# Reading a minibinder's interface with a Fur family regulator

The starting design is a 68-residue helical minibinder set against a Fur family nickel uptake regulator from Actinokineospora.

Target: MDTAHSLEDRRAHLRATLHERGMRMTPQRQLVLDALLVLEHATPEQVCAHVQRATPTVNITTIYRTLELLEGLALVRHTHLGHGAPTYSVHEHQHVHLVCHRCGHVVESPKAVMDQLCGTLRATHGFELDASHLALSGTCQTCSQETP

Starting design: YEEQFRELEMDPEEFHNLYRRQVREHYERGGSERDFERMLERNARIFGMTVEEFRQLVRAFREALRRQ

In silico complex, binder last:
């Protein structure tokens, strides 16, 4: 799946999700979501810088408010890292974030890796795990191979 | 409240849908009064107004819904 074709398909899905929730895909909402699709993981400041390339007059406060609005609609989510600032990503795609606590590198892993865990928690505790708000902390292969 | 809506490209019908959904989801998950207050504070932040101003906005929209 090429990047340009995938981006259009992902945008169309996000538009449909907004419409299901009674909301429009406005120019500003589209620019913010497009920034997250391109950046995959971004702080509000990074999103703002990206959006300002197309719309220089947009301020950081508007970006924060737009991100919070979209998060409340479950189109984006923020991830809490143990030592890092919160970052945002598009929610609807089925990925879990693997975060290296040594270098900060983030790996996008298919959400399916969590299926067995989700099933076990449901079966044993009746608990529905919300993997969309989950980041797994660990050490990446590069950092694991380093001497200390 | 027209300036705040414009900054977010929000129209009144979208606001109705958004707020109604938030309230419904709050009660469906058994949210506390403290959780509801946090929801109001979050929305006030999103719309760039004080919590009291947001309460007034919600009151106005609730009255409009009752007349439908």
């Amino acid at each position: 799946m090429d990047t340009a074709h995938s981006l259009e398909d992902r945008r169309a899905h996000l538009r449909a999700t907004l419409h299901e929730r009674g909301m429009r895909m406005t120019p500003q909402r589209q620019l913010v979501l497009d920034a997250l699709l391109v950046l995959e993981h971004a702080t509000p400041e990074q999103v703002c810088a990206h959006v300002q390339r197309a719309t220089p007059t947009v301020n950081i406060t508007t970006i924060y408010r737009t991100l919070e609005l979209l998060e409340g609609l479950a189109l984006v989510r923020h991830t809490h890292l143990g030592h890092g600032a919160p970052t945002y990503s598009v929610h609807e795609h089925q990925h879990v974030h693997l975060v290296c606590h040594r270098c900060g590198h983030v790996v996008e892993s298919p959400k399916a890796v969590m299926d067995q865990l989700c099933g076990t928690l449901r079966a044993t505790h009746g608990f529905e795990l919300d993997a969309s708000h989950l980041a797994l902390s660990g050490t990446c292969q590069t950092c694991s191979q380093e001497t200390p | 409240y027209e300036e705040q809506f414009r900054e977010l490209e929000m129209d009144p019908e979208e606001f109705h849908n958004l707020y109604r959904r938030q309230v419904r989801e709050h009660y469906e998950r058994g949210g506390s009064e403290r959780d509801f207050e946090r929801m109001l504070e979050r929305n006030a932040r999103i719309f760039g107004m004080t919590v009291e101003e947001f309460r007034q906005l919600v009151r106005a929209f609730r009255e409009a819904l009752r007349r439908q």

The binder's first loop and its flanks, E7 to E14, lie against the target's M23 to R29, with the binder's E7 and L8 also reaching target R65. Binder helices 2 and 3 meet the target helix bearing E68, L69 and L73.

All structures and binding changes here are computed, not measured. Each variant is compared with the baseline, the best design so far.

## The helical face and the first loop

Problem 1. Suppose L18F+R45Y is introduced. What happens to binding?

Solution. It is predicted to improve, and this variant becomes the baseline. In helix 2, L18 touches only target L73, whereas F18 covers L69, G72 and L73. In helix 3, R45's salt bridge to target E68 gives way to Y45 packing on R65 and E68, with a backbone hydrogen bond to R65. Binder Q22 also gains a hydrogen bond to target G72's backbone. Broader packing may explain the gain, though neither mutation is isolated.

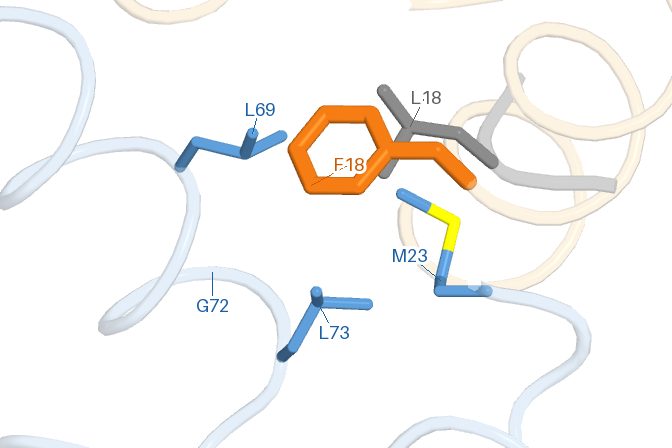
L18F beside target M23, L69, G72 and L73, with the old side chain gray, the new one orange and target residues blue. Each close-up shows one of several predicted models, with close polar atoms joined by dashes; the description keeps to bonds found in a majority of the models.

Problem 2. Would E9R+M10F+E14V count as affinity maturation?

Solution. No, predicted affinity falls sharply, and no reliable complex emerges. In the baseline, E9 hydrogen-bonds to target T26 and Q28, M10 packs on M23 and L69, and E14 forms salt bridges with R24 and R29. Removing two acids and adding a positive charge near target arginines is plausibly costly.

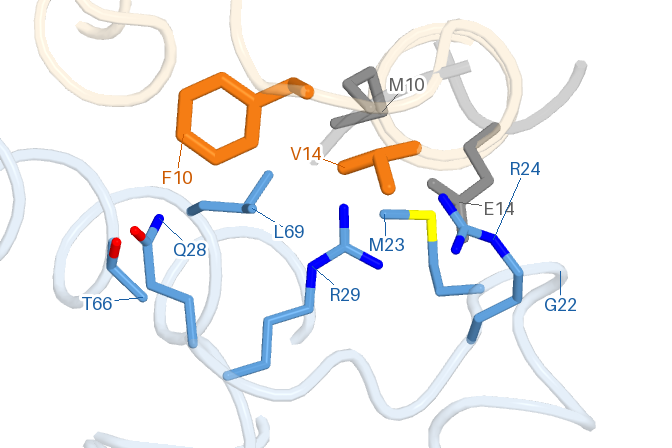
E14V and M10F, overlaid on the earlier pose, near target M23, R24, R29 and L69.

Problem 3. Is L8Y+E9D+Y45Q expected to keep, gain or lose binding?

Solution. It likely loses a great deal, and its placement is uncertain. Binder L8 and Y45, which both pack on target R65, are replaced together. Aspartate keeps E9's charge but may be too short to reach target T26 and Q28. The three effects cannot be separated.

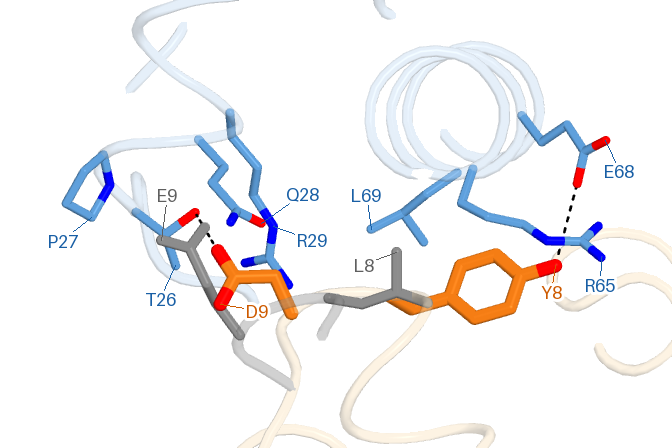
E9D and L8Y near target T26, Q28, R29 and R65.

Problem 4. Is F18L+R21V worse at binding than the baseline?

Solution. Yes, it is predicted to be worse. L18 touches target L69 and L73 but misses G72, and binder Q22 loses its bond there. V21 still packs on the target's own R21, without the like-charge pairing. Binder E25 gains a salt bridge to that arginine and binder R42 packs on target E68, but these apparently do not compensate.

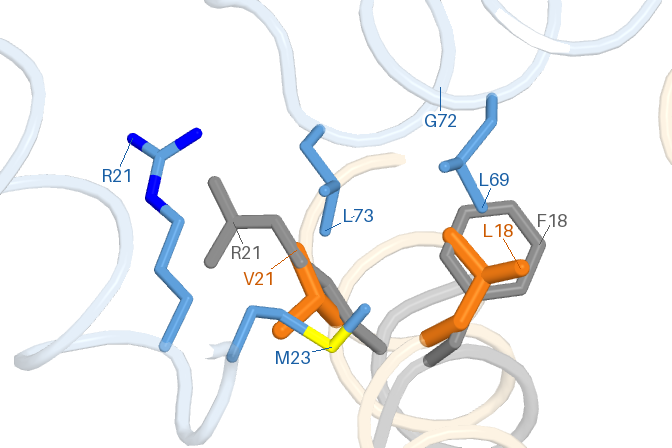
F18L and R21V beside target R21, L69, G72 and L73.

Problem 5. Is L8E+E9N+M10D a stronger binder than the baseline?

Solution. No, it is modelled as far weaker, with no dependable docking. Acids replace the hydrophobic side chains resting on target R65, M23 and L69, and asparagine shortens and neutralizes position 9. Charged groups are probably poor substitutes for that packing.

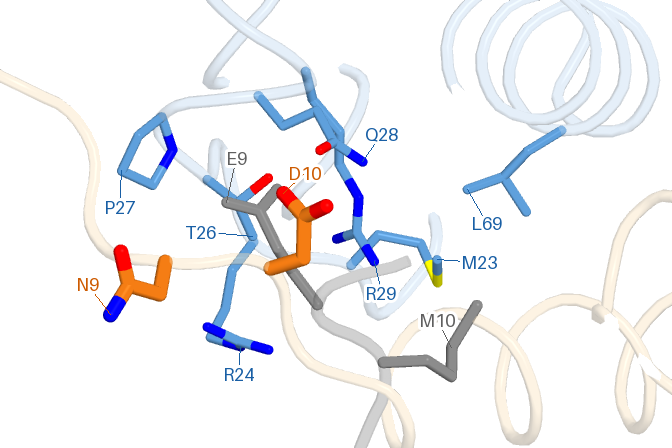
E9N and M10D, overlaid on the earlier pose, near target M23, T26, Q28 and L69.

Problem 6. Is this binder improved by E14Y?

Solution. It appears not: predicted binding drops steeply and the arrangement becomes uncertain. E14, in helix 2, pairs with target R24 and R29, hydrogen-bonds to R24's backbone and packs on M23. Tyrosine is bulkier and cannot form salt bridges. As the only mutation, it marks this glutamate as important.

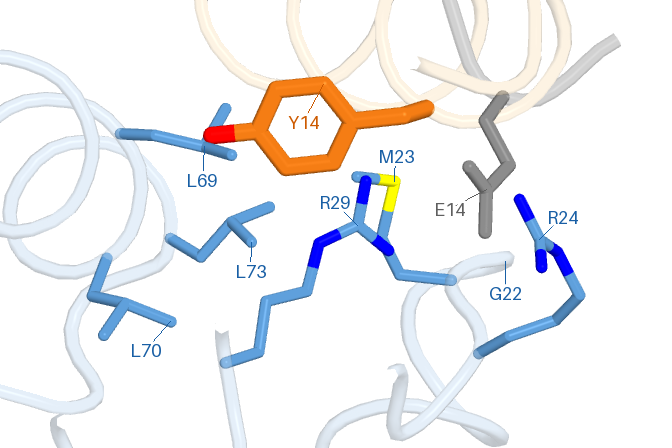
E14Y, overlaid on the earlier pose, near target M23, R24 and R29.

Problem 7. What would F18V+Q22L do to binding?

Solution. It would probably weaken greatly, with no trustworthy binding geometry. Valine is short for the target surface F18 covers, from L69 to L73, and less comfortable in a helix. Leucine cannot make Q22's hydrogen bond to target G72. Either change could contribute.

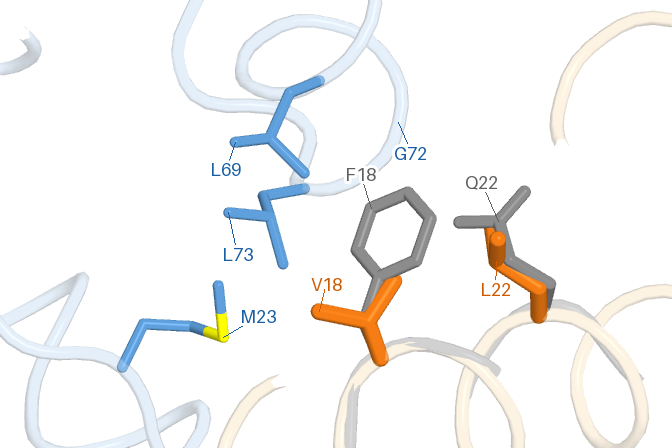
F18V and Q22L, overlaid on the earlier pose, near target L69, G72 and L73.

## Around the first loop

Problem 8. Does E9G mature affinity?

Solution. No, it severely erodes predicted affinity. E9 hydrogen-bonds to target T26 and Q28, packs on both, and bonds through its backbone to R24 and R29. G9 keeps only the R29 bond, and binder Q22 loses its bond to target G72. Glycine may also loosen the loop.

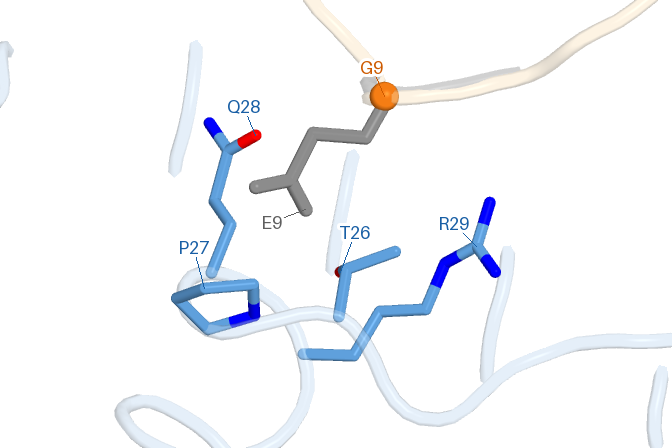
E9G beside target T26, P27, Q28 and R29.

Problem 9. Should E9A keep, gain or lose binding?

Solution. It is expected to lose heavily. A9 retains both backbone bonds and some packing on target T26, but neither the T26 hydrogen bond nor the Q28 contacts. Binder M10 also slips off target M23, and binder Q22's bond disappears. Loop flexibility alone therefore seems not to explain the glycine result: the glutamate side chain itself appears to matter.

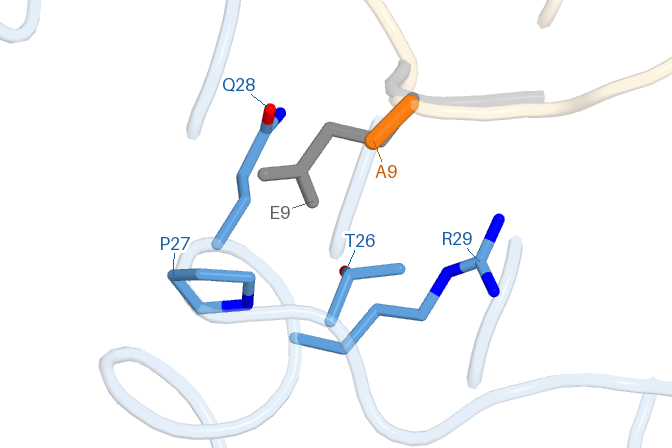
E9A beside target T26, P27, Q28 and R29.

Problem 10. Does L8E+N17Q bind worse than the baseline?

Solution. Yes, far worse by prediction, with no settled position on the target. L8 packs on target R65, while N17 packs on G22 and hydrogen-bonds to its backbone. Glutamate gives up hydrophobic bulk and glutamine may overreach, but the cause remains unresolved.

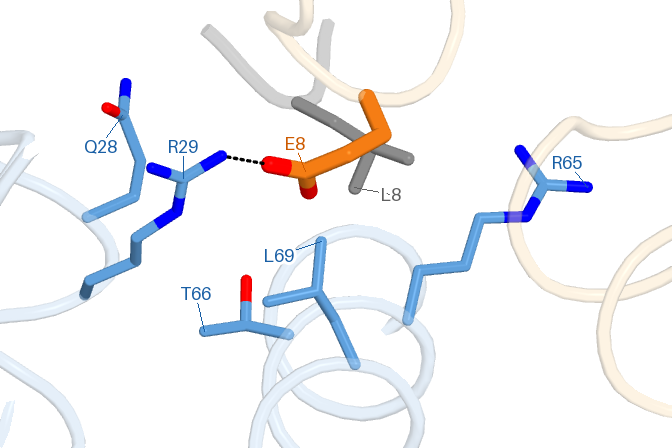
L8E near target R29, R65, T66 and L69.

Problem 11. Does L8D give a stronger binder?

Solution. No, the prediction is much weaker, and no convincing complex forms. An acid might seem suited to target R29 and R65, but L8, in helix 1, meets R29 through its backbone and R65 by packing. The site probably needs nonpolar contact, consistent with both L8E variants.

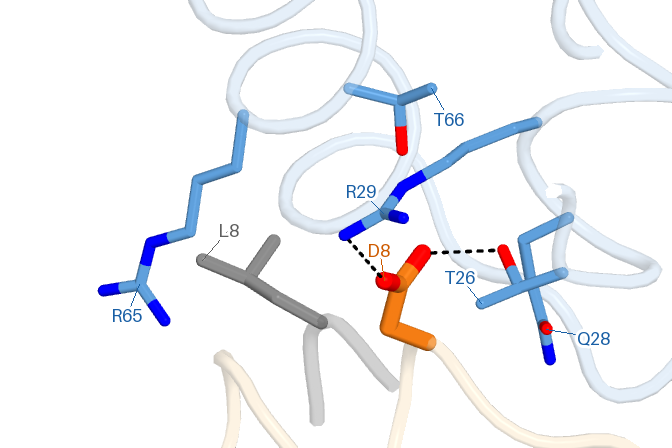
L8D near target Q28, R29, R65 and T66.

## Helices 2 and 3 and their flanking loops

Problem 12. Is the design improved by M10Y+R21V?

Solution. Apparently not: predicted binding worsens greatly and the pose is unreliable. Tyrosine may fit poorly where flexible M10 lies against target M23 and L69. Binder R21, which packs on target R21, is also shortened. R21V still docks in variant 4, which casts suspicion on M10Y without isolating it.

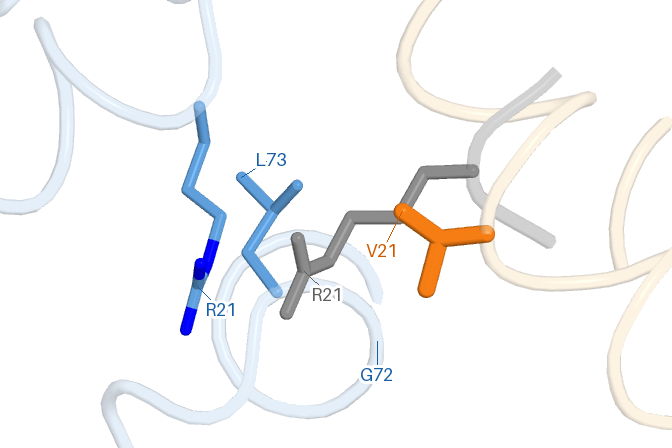
R21V near target R21, G72 and L73.

Problem 13. Suppose R21Y is introduced. How does binding respond?

Solution. It likely improves, and this variant becomes the baseline. Binder R21 sits close to the like charge of target R21. Y21 packs on that arginine and also reaches L73, while binder F18 gains contact with target M23. Charge relief plus wider packing is a plausible explanation, since valine offers only the former. Binder Q22 loses its hydrogen bond, so that bond seems dispensable.

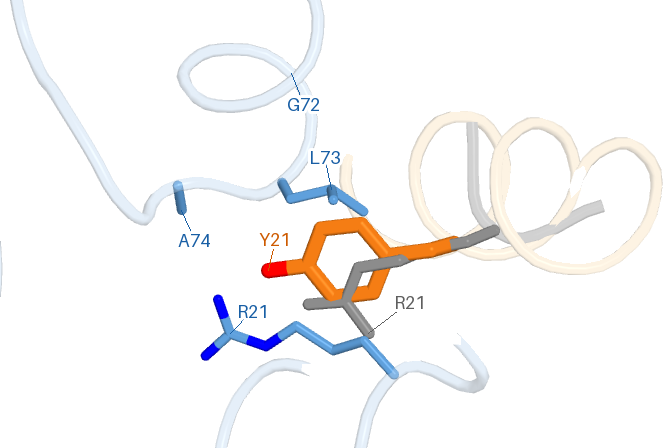
R21Y beside target R21, G72, L73 and A74.

Problem 14. Would D11S+D35E+F61W be considered affinity-maturing?

Solution. No, predicted affinity stays about flat, and the baseline stands. Loop residue D11 forms a salt bridge with target R24, which S11 only grazes. Binder positions 35 and 61 make no lasting target contact before or after. The bridge looks expendable, perhaps because binder E14 also engages target R24.

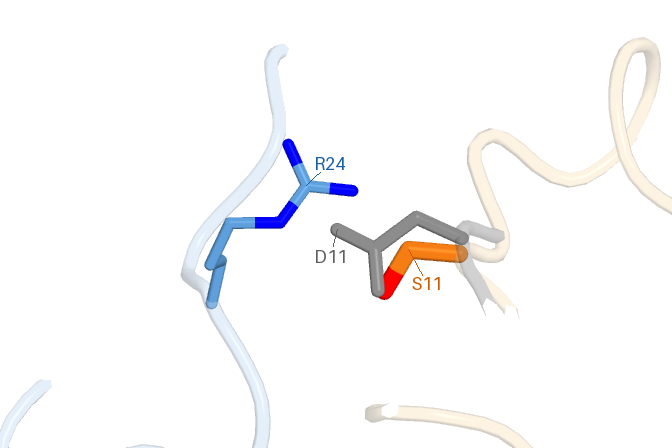
D11S beside target R24.

Problem 15. Is E7H+E14A+E28Q likely to keep, gain or lose binding?

Solution. It likely loses a lot, and cannot be placed with confidence. E7 bonds through its backbone to target Q28, while binder E28 has no stable contact. Alanine removes E14's salt bridges to target R24 and R29, a plausible cause given E14Y, though three acids disappear together.

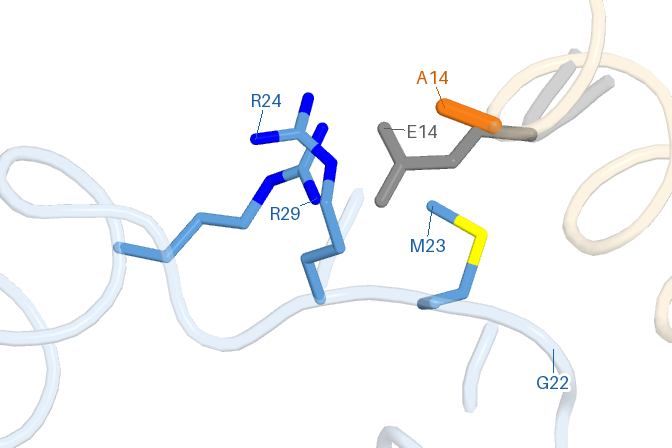
E14A, overlaid on the earlier pose, near target M23, R24 and R29.

Problem 16. Is D35E worse than the baseline?

Solution. No, the two are predicted to be comparable, so the baseline stays. Neither acid at this helix 3 position touches the target consistently, and the charge is unchanged.

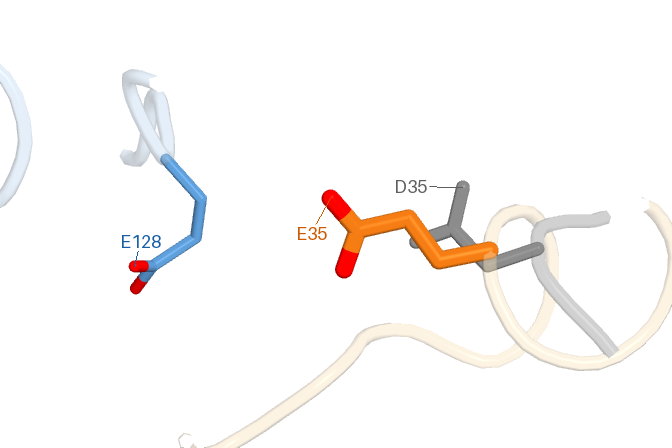
D35E shown with target E128.

Problem 17. Is D11S+D35E+G48R a stronger binder?

Solution. Yes, it is predicted to be stronger and becomes the baseline. S11 again gives up the bridge to target R24, and E35 has no steady contact. Loop residue G48 only brushes target R65, whereas R48 packs on it despite their like charges. Binder E7 gains a salt bridge to that arginine, and the backbone bond to it passes from binder Y45 to I46. Variants 14 and 16 point toward G48R, but it is never tested alone.

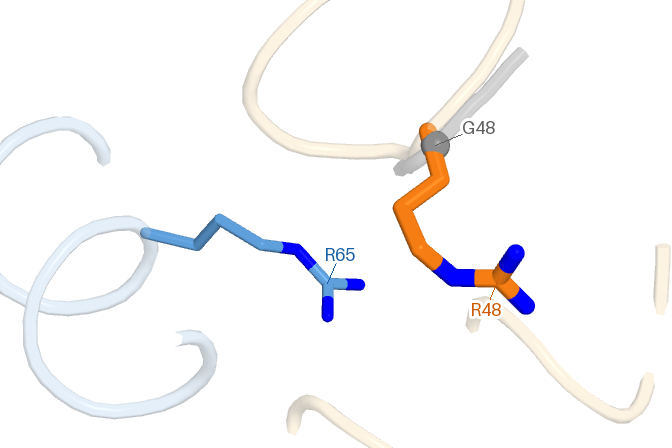
G48R beside target R65.

Problem 18. Is this binder improved by E9I+Y21W+Q22M?

Solution. It appears not: predicted binding falls sharply, with no credible docking. Isoleucine cannot make E9's side-chain hydrogen bonds to target T26 and Q28. Tryptophan removes the hydroxyl of Y21, which in this baseline hydrogen-bonds to target R21, and methionine replaces Q22 against target G72. E9G and E9A make position 9 a suspect, without clearing the others.

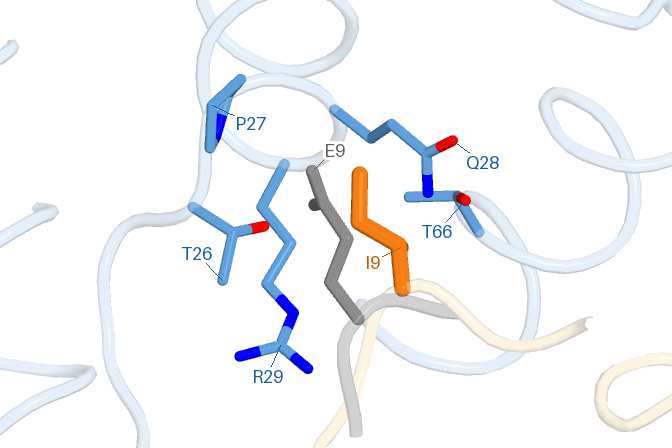
E9I, overlaid on the earlier pose, near target T26, Q28 and R29.

## What this target wants

The best design is variant 17, carrying D11S+L18F+R21Y+D35E+R45Y+G48R. Its modelled interface is confident, and its predicted binding is far better than the start's.

Final design: YEEQFRELEMSPEEFHNFYRYQVREHYERGGSEREFERMLERNAYIFRMTVEEFRQLVRAFREALRRQ

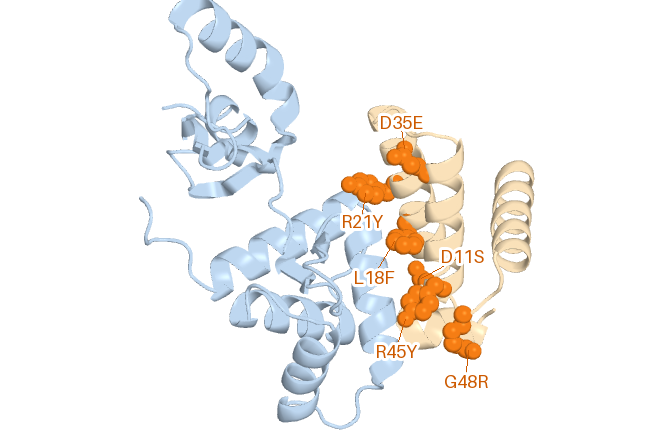
The whole final complex, with the target pale blue, the binder pale orange and side chains that differ from the start as orange spheres.

The predictions favor keeping the first loop's core and its flanks: glutamate at binder position 9 for target T26 and Q28, glutamate at 14 for R24 and R29, and leucine at 8 against R65. Methionine at 10, on target M23 and L69, also looks worth keeping, although it never changes alone. Position 11 tolerates serine, and 35 accepts either acid.

On the helical face, they favor aromatic packing: tyrosine at binder position 21 against target R21 and L73 and, on evidence from combined mutations, phenylalanine at 18 across M23, L69, G72 and L73, and tyrosine at 45 on R65 and E68. Arginine at 48 joins the packing around target R65 in the best design.

They argue against acids at binder position 8, trimming the glutamate at 9, replacing the one at 14 and, less certainly, shrinking the ring at 18. Charge matching alone is a poor guide here, because the target's arginines offer packing surfaces as well as salt bridges.